User: An aspartate sits in a short loop between helices of my target, a bacterial GrpB family protein. How does my antibody Fv meet it?

Target: MTEYPREVRERSVGTPEQHASGLVGERPARWDHIVIEDYDPSWVTRFDDAAAPIRSALGSQIIALEHVGSTSVPGLPAKPIIDIDLTIADTENEAAYLPPLATLGYRLILREPWWHGHRMLIPPDADVNLHVWPPDSPELLRHRLFRDWLRTHPDDRAHYAETKHRVARATAADPATYNMGKNEVIDDIFTRIFATPA

Starting design: VH: QVQLVQSGAEVKKPGASVKVSCKGSGYTFTRAIIHWVRQAPGQRLEWIGEIDAEDGITKYNQKFKGRVTLTVDISASTAYMELSSLRSEDTAVYYCARREYDYRTGELKVIWGQGTLVTVSS VL: DVVMTQSPLSLPVTPGEPASISCRSSQSLFNYEEGNFLNWYLQKPGQSPQLLIYGASNRYSGVPDRFSGSGSGTDFTLKISRVEAEDVGVYYCMQNFQLPKTFGQGTKVEIK

Backbone model:
Amino acid sequence: MTEYPREVRERSVGTPEQHASGLVGERPARWDHIVIEDYDPSWVTRFDDAAAPIRSALGSQIIALEHVGSTSVPGLPAKPIIDIDLTIADTENEAAYLPPLATLGYRLILREPWWHGHRMLIPPDADVNLHVWPPDSPELLRHRLFRDWLRTHPDDRAHYAETKHRVARATAADPATYNMGKNEVIDDIFTRIFATPA
Amino acid sequence: QVQLVQSGAEVKKPGASVKVSCKGSGYTFTRAIIHWVRQAPGQRLEWIGEIDAEDGITKYNQKFKGRVTLTVDISASTAYMELSSLRSEDTAVYYCARREYDYRTGELKVIWGQGTLVTVSS
Amino acid sequence: DVVMTQSPLSLPVTPGEPASISCRSSQSLFNYEEGNFLNWYLQKPGQSPQLLIYGASNRYSGVPDRFSGSGSGTDFTLKISRVEAEDVGVYYCMQNFQLPKTFGQGTKVEIK
Repeated sequence: MTEYPREVRERSVGTPEQHASGLVGERPARWDHIVIEDYDPSWVTRFDDAAAPIRSALGSQIIALEHVGSTSVPGLPAKPIIDIDLTIADTENEAAYLPPLATLGYRLILREPWWHGHRMLIPPDADVNLHVWPPDSPELLRHRLFRDWLRTHPDDRAHYAETKHRVARATAADPATYNMGKNEVIDDIFTRIFATPA
Repeated sequence: QVQLVQSGAEVKKPGASVKVSCKGSGYTFTRAIIHWVRQAPGQRLEWIGEIDAEDGITKYNQKFKGRVTLTVDISASTAYMELSSLRSEDTAVYYCARREYDYRTGELKVIWGQGTLVTVSS
Repeated sequence: DVVMTQSPLSLPVTPGEPASISCRSSQSLFNYEEGNFLNWYLQKPGQSPQLLIYGASNRYSGVPDRFSGSGSGTDFTLKISRVEAEDVGVYYCMQNFQLPKTFGQGTKVEIK
């Protein structure tokens, strides 16, 4: 019986110093005013509209480009920010992908090499989180597993949606303690994911 | 109008317990998180804990190590903080604060009670 | 526990002049999804505390726009662009990044 590697099965935990050092761009003030919305079918279209220019700008550098996160799950309430996982062979070679993405207006916000080579960019409207990963990142598989599970498991989708509303109630001006509760629900869903062979 | 009215000042001996009430007016109490904070004379504010009025989930400052219990009576729109095994250093003004966030509109409301002086003297 | 350190602890001001209060945390309060977990409160003489700024830079409803918050990570600033007589009191920063929630020492703002 084949099990997933530990780094796929367990959530990656950074130190406070690692999290602090990752911010290299200005966090958009707009994010503080975005609220959770009911699922909007146009989020699929927004992903497609964002993905097309990225494919054109990066061409053969792209190993994969996937819609992930809550907006990729039909029926799941979410903040209307499209999460995209972009797989590039070597995220340390920023000169290869940052200038082409800059022509689309994307700016680098997070540089987190300690988190499996992670970078995150946002466009001018701050309505997309473009995550950049190397192919061996366990986060790529974790994001896909979580998305696909919620797409096909209405009970866990509802459970996660309820948790998101409870977290939003708890975290306006006070987010830290409830983030731990959200992580517990995510980890619990992953226990069911890993208990169910693909 | 939403207001928080706390119970009156109390004088206690060391080893006793105190239960401070925090009564809300208005119909939105069930969507609130009730925080408890204290301020000893001349000292900074100190967070005691909080209770989510909707589901009863509590979080406590470990400094109080099981001496504090937070509860809510929804039907009476009243939150309670009970502090046991009182010591002279527990002399402080105790505040409740209600925080309510509407995740659909993004509206945040924060209201404080007037404070309750608890004096612990031998 | 996260230690919050304010500077100055006493701030005599002249009405109409700007004022600035510093708050430093012993560890980063930043999360990229949620921002900085830093609030500012004012306790006017004889009153309960009141929220001024949450998330480092978001003004609470009804707070005049002369109040602004800035900073990220470990270093934060509250500014009052033009101090008014009603602004006297003790200002506290508070972190809600991890339990227990902790406050700074307070900065007493007084009219000269």

Expert: That residue, Asp174, forms salt bridges with VH Arg99 and VL Lys101. Nearby, CDR-H2 faces the target's Arg166 and Arg169, while CDR-L1 reaches its Arg27. All structures and binding effects here are computed predictions, not laboratory measurements. Numbering is sequential along each chain; binder residues carry VH or VL, and the rest are the target's.

User: What happens with VH tyrosine 103 to phenylalanine plus VL tyrosine 32 to phenylalanine?

Expert: Predicted affinity decreases sharply. VH Tyr103 in CDR-H3 rests against His165, while VL Tyr32 in CDR-L1 lies against Trp31, Leu110 and Met120. Both mutations remove a hydroxyl, but the candidate cannot be placed reliably, and either could be responsible.

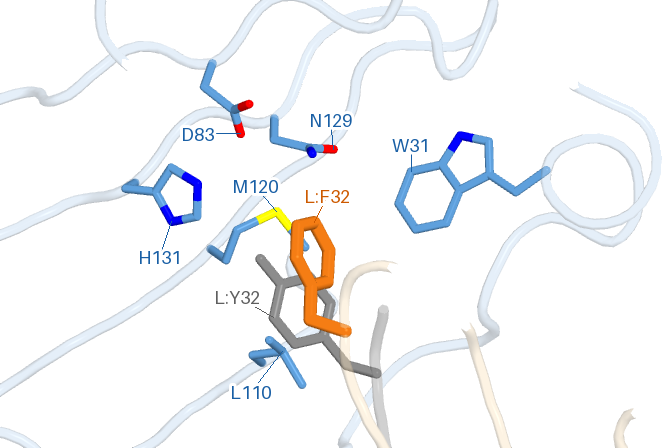
VL tyrosine 32 to phenylalanine near Trp31, Leu110 and Met120, with the old side chain gray, the new one orange and target residues blue. Throughout, dashed lines are the polar contacts of just the one model drawn; the description keeps to bonds found in a majority of the models.

User: And VL asparagine 39 to threonine with VL phenylalanine 97 to isoleucine?

Expert: This pair is computed to be unfavorable. VL Asn39 hydrogen-bonds to the Ala173 backbone, whereas VL Phe97 only grazes Ala176. Threonine may be too short to keep that bond, though the new contacts are uncertain.

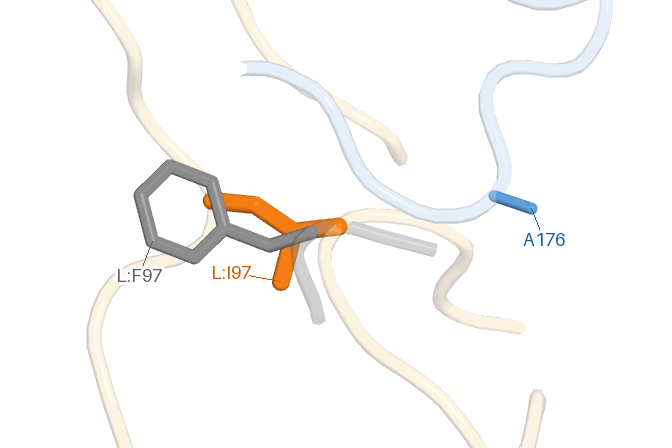
VL phenylalanine 97 to isoleucine beside Ala176.

User: What about VL glutamate 33 to arginine with VL phenylalanine 37 to methionine?

Expert: The modelled interface improves, and both CDR-L1 mutations carry forward. VL Arg33 keeps the backbone hydrogen bond to Arg27, and VL Met37 retains Pro175 but gives up Ala176. Elsewhere, VH Tyr101 gains packing and a hydrogen bond at Ile34, while VL Tyr32 leaves Met120. The benefit may come from this resettling, but neither mutation can be credited alone.

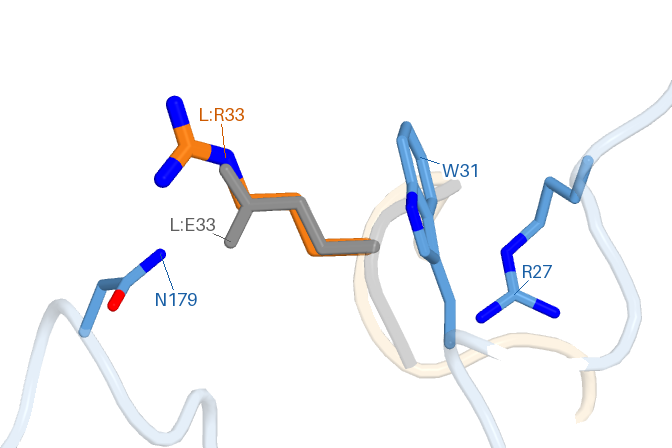
VL glutamate 33 to arginine near Arg27, Trp31 and Asn179, with the old binder laid onto the new pose.

User: Suppose we add VH aspartate 55 to lysine, VL asparagine 31 to glutamate and VL glutamate 34 to arginine?

Expert: Against the best design so far, predicted affinity decreases greatly. The original contacts are light: VH Asp55 skims Arg166 and Arg169, and both VL residues brush Arg27. No dependable pose emerges, but new positive charges near these arginines could be repelled.

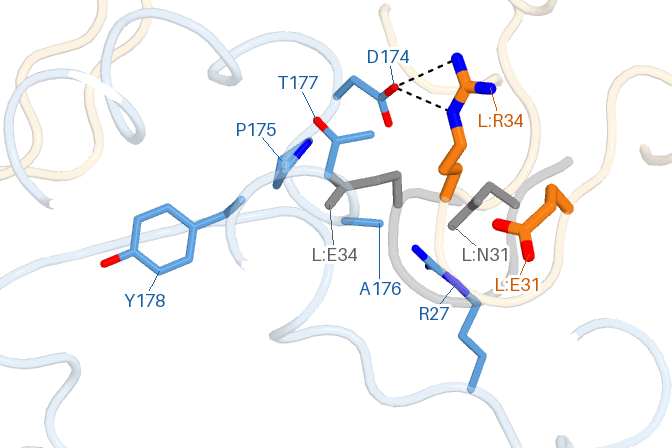
VL glutamate 34 to arginine and VL asparagine 31 to glutamate near Arg27, Pro175 and Tyr178.

User: What does VL glutamate 34 to glycine do alone?

Expert: It is computed to be strongly unfavorable, leaving the binding geometry unresolved. The glutamate's faint contacts with Arg27, Asp32, Pro175 and Tyr178 hardly explain that. Its charge may complement Arg27, which would also fit the arginine candidate, or it may help shape CDR-L1.

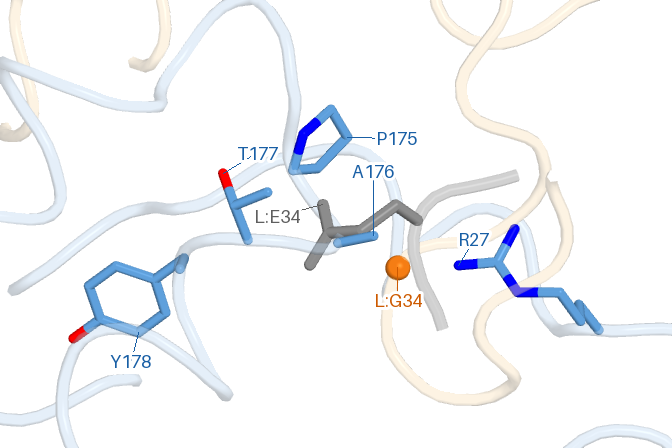
VL glutamate 34 to glycine near Arg27, Pro175 and Tyr178.

User: How about VH arginine 31 to glutamine and VH tyrosine 101 to glutamine?

Expert: The modelled interface deteriorates severely. VH Arg31 scarcely reaches Arg169, but VH Tyr101 lies against Ile34 and Ala172 and hydrogen-bonds to the Ile34 backbone. Losing the ring is a plausible cause, although it is not isolated and the glutamines cannot be confidently located.

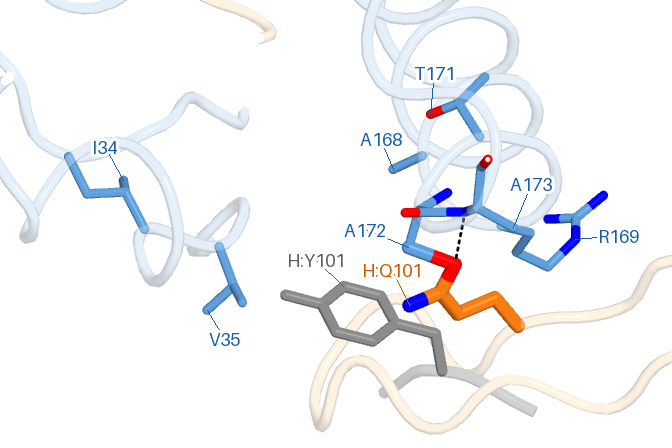
VH tyrosine 101 to glutamine near Ile34, Arg169 and Ala172.

User: And VH isoleucine 33 to proline with VL asparagine 31 to aspartate?

Expert: Predicted affinity decreases steeply, with no trustworthy pose. VH Ile33 lightly touches Arg169 and Ala170, as VL Asn31 does Arg27, so contacts explain little. Proline might distort CDR-H1, or an acid may suit VL position 31 poorly.

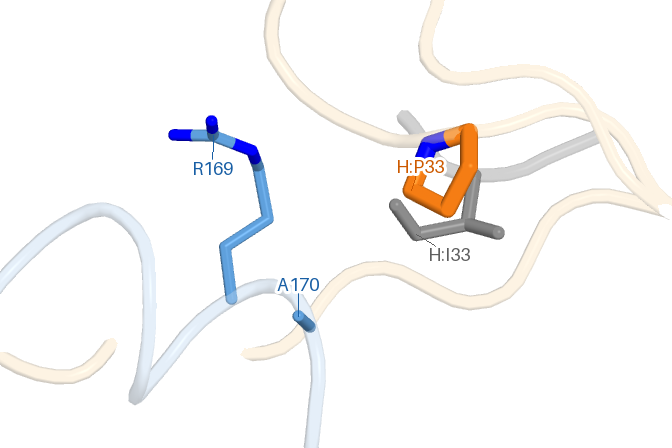
VH isoleucine 33 to proline near Arg169 and Ala170, with the variant laid onto the earlier design's pose.

User: What follows from VH arginine 99 to isoleucine, VL tyrosine 32 to arginine and VL asparagine 58 to lysine?

Expert: The combination is computed to be highly unfavorable. VH Arg99 pairs with Asp174 and hydrogen-bonds to the backbones of Arg169, Ala170 and Ala172, which isoleucine's side chain cannot do. VL Tyr32 here meets His19, Leu110 and Glu112, while VL Asn58 skirts Asp32. Without a reliable new structure or separate mutations, the blame cannot be divided.

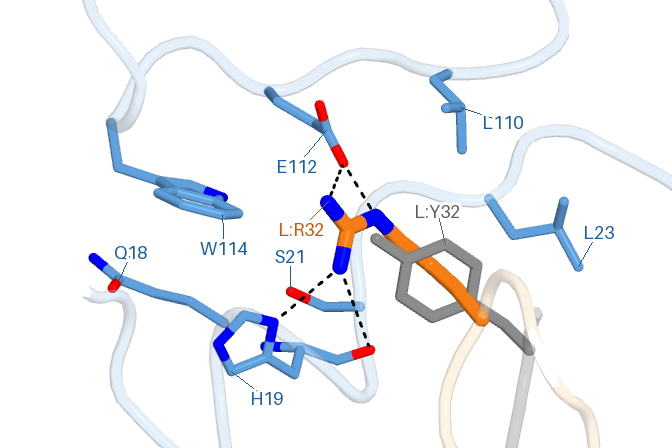
VL tyrosine 32 to arginine near His19, Leu110 and Glu112.

User: What about VL glycine 35 to tryptophan?

Expert: The modelled interface deteriorates greatly. The glycine only just reaches Arg27, and the tryptophan's placement is uncertain. CDR-L1 may lack room for a large ring, or need a backbone shape that glycine permits.

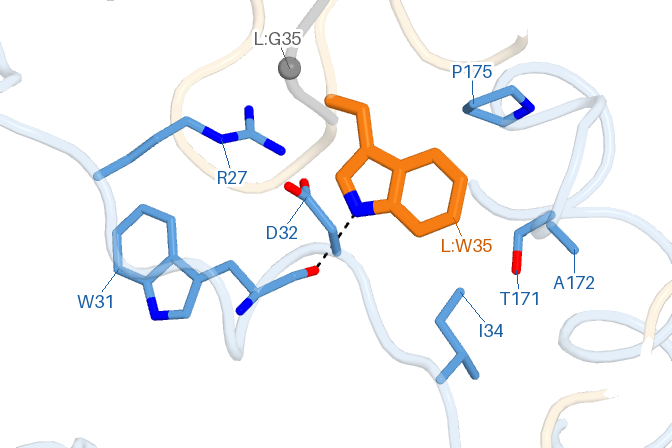
VL glycine 35 to tryptophan near Arg27, Trp31 and Pro175.

User: And VL glycine 35 to lysine with VH arginine 99 to isoleucine?

Expert: There is a large decrease in predicted affinity, and no convincing pose. This candidate removes both the arginine that grips Asp174 and the small, flexible residue near Arg27. Either loss might suffice.

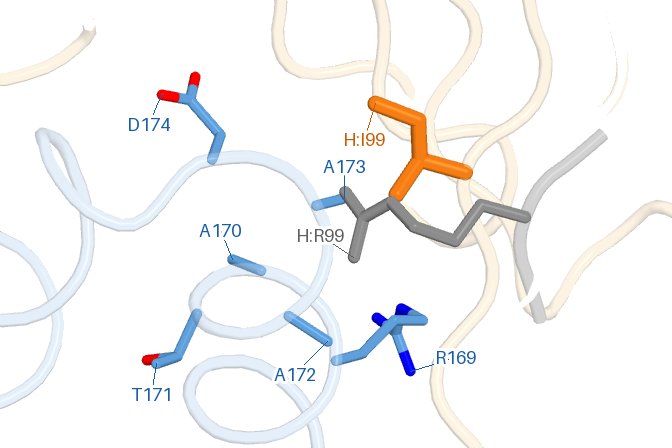
VH arginine 99 to isoleucine near Arg169, Ala170, Ala172 and Asp174.

User: How does VH tyrosine 103 to serine fare?

Expert: Predicted affinity increases greatly, making this the best design so far. Serine keeps the backbone hydrogen bond with Ile36 and the packing against His165, and adds a hydrogen bond to that histidine. A short polar side chain apparently fits better than a ring. The gain comes despite reduced packing at Ile34, Ile36 and Arg169, and the loss of VH Asp52's salt bridge to Arg169.

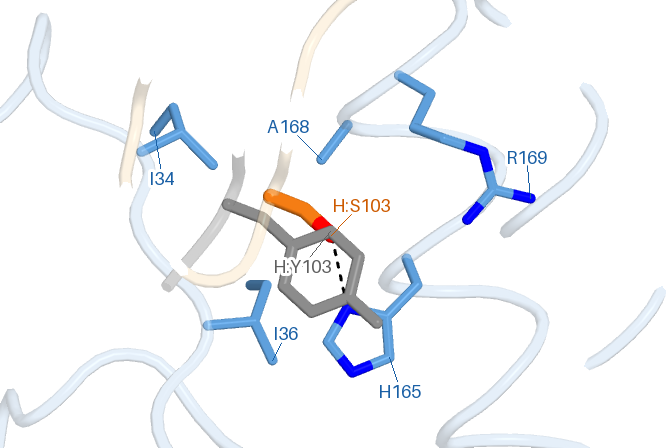
VH tyrosine 103 to serine near Ile36 and His165.

User: What of VH arginine 31 to tyrosine, VH arginine 104 to lysine and VL tyrosine 32 to valine?

Expert: This candidate is computed to be favorable, and all three mutations are kept. The VH positions maintain their packing against Arg169 and His165, respectively. VL Val32 trades Leu110 for Ala20, Ser21 and Leu23, keeping its backbone bond to Arg27 and adding one to His19. VL Arg33 gains a salt bridge with Glu112, while VH His35 loses a hydrogen bond to Asp174. The smaller valine may let CDR-L1 settle closer, but its share is not isolated.

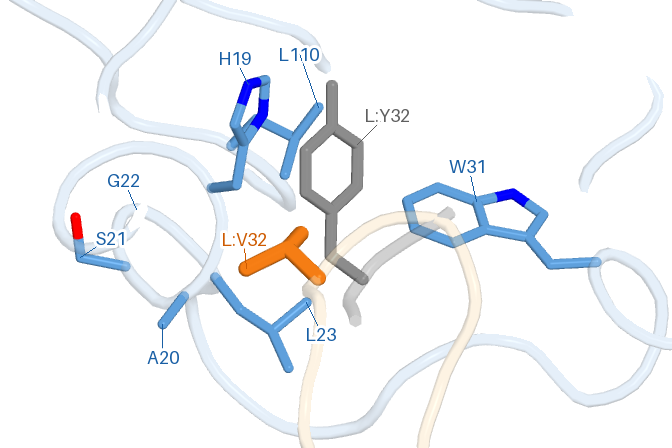
VL tyrosine 32 to valine near His19, Ala20, Ser21 and Leu23.

User: And VH glutamate 50 to tyrosine, VH tyrosine 101 to threonine and VH glycine 106 to phenylalanine?

Expert: The modelled interface deteriorates markedly. VH Tyr50 removes a like charge near Asp174 and meets Thr177, and VH Phe106 leans on Val35. However, VH Thr101 exchanges the ring's packing and its Ile34 bond for a backbone bond to Arg169. VH Arg99 also loses its bonds to Arg169 and Ala170, and VH Glu54 its salt bridge to Arg169. These losses seem to outweigh the added contacts.

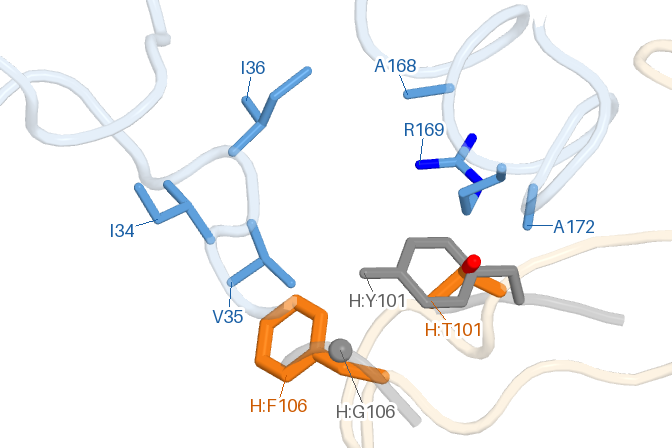
VH tyrosine 101 to threonine and VH glycine 106 to phenylalanine near Ile34, Val35 and Arg169.

User: What about VH aspartate 55 to glutamate, VH lysine 59 to asparagine and VL tyrosine 54 to aspartate?

Expert: Predicted affinity decreases substantially. The longer VH Glu55 reaches Arg166 for a salt bridge, but VH Asn59 barely meets Thr177, where the lysine rested, and VL Asp54, in the framework, loses the ring's packing against Ala173. VH Glu54 and VH Arg99 both lose their bonds to Arg169. The new charge pair apparently cannot offset a looser center.

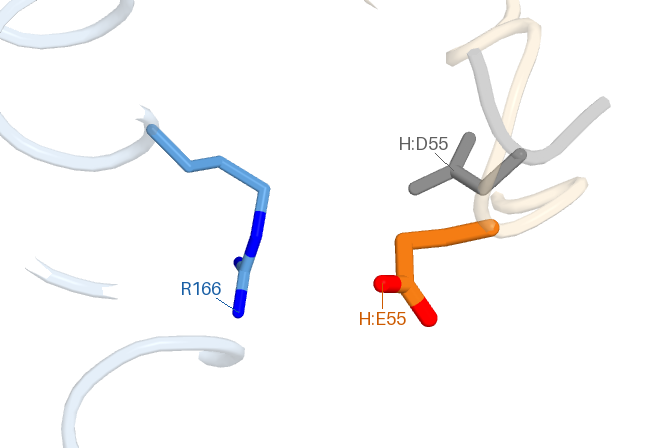
VH aspartate 55 to glutamate beside Arg166.

User: Which design comes out best overall?

Expert: The one combining VH Tyr31, VH Ser103 and VH Lys104 with VL Val32, VL Arg33 and VL Met37. Its interface is confidently modelled, and its predicted affinity is far above the starting design's.

Final design: VH: QVQLVQSGAEVKKPGASVKVSCKGSGYTFTYAIIHWVRQAPGQRLEWIGEIDAEDGITKYNQKFKGRVTLTVDISASTAYMELSSLRSEDTAVYYCARREYDSKTGELKVIWGQGTLVTVSS VL: DVVMTQSPLSLPVTPGEPASISCRSSQSLFNVREGNMLNWYLQKPGQSPQLLIYGASNRYSGVPDRFSGSGSGTDFTLKISRVEAEDVGVYYCMQNFQLPKTFGQGTKVEIK

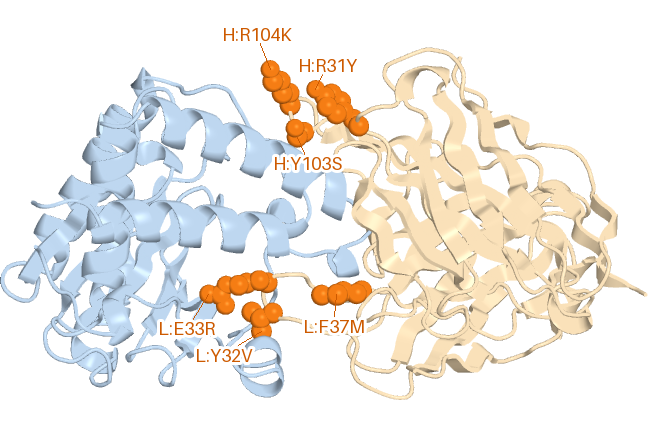
The whole final complex, with the target pale blue, the binder pale orange and side chains that differ from the start as orange spheres.

User: So what does this target want from a binder?

Expert: The predictions favor positive partners for Asp174, namely VH Arg99 and VL Lys101, with the amides of VL Asn39 and VL Asn96 bonding to the Ala173 backbone. Around Arg169, they favor an acid at VH position 54 and an aromatic ring at VH position 101, while VL Tyr54 covers Ala173. These preferences are inferred from contacts and combined mutations, as is the fit of a compact valine at VL position 32 and an arginine at VL position 33 facing Glu112.

Single mutations give the clearest guidance: a small hydroxyl side chain at VH position 103 for His165, glutamate at VL position 34 and glycine at VL position 35. The predictions argue against adding bulk at that glycine, removing that glutamate, or gaining peripheral contacts at the expense of the network from Arg169 to Asp174.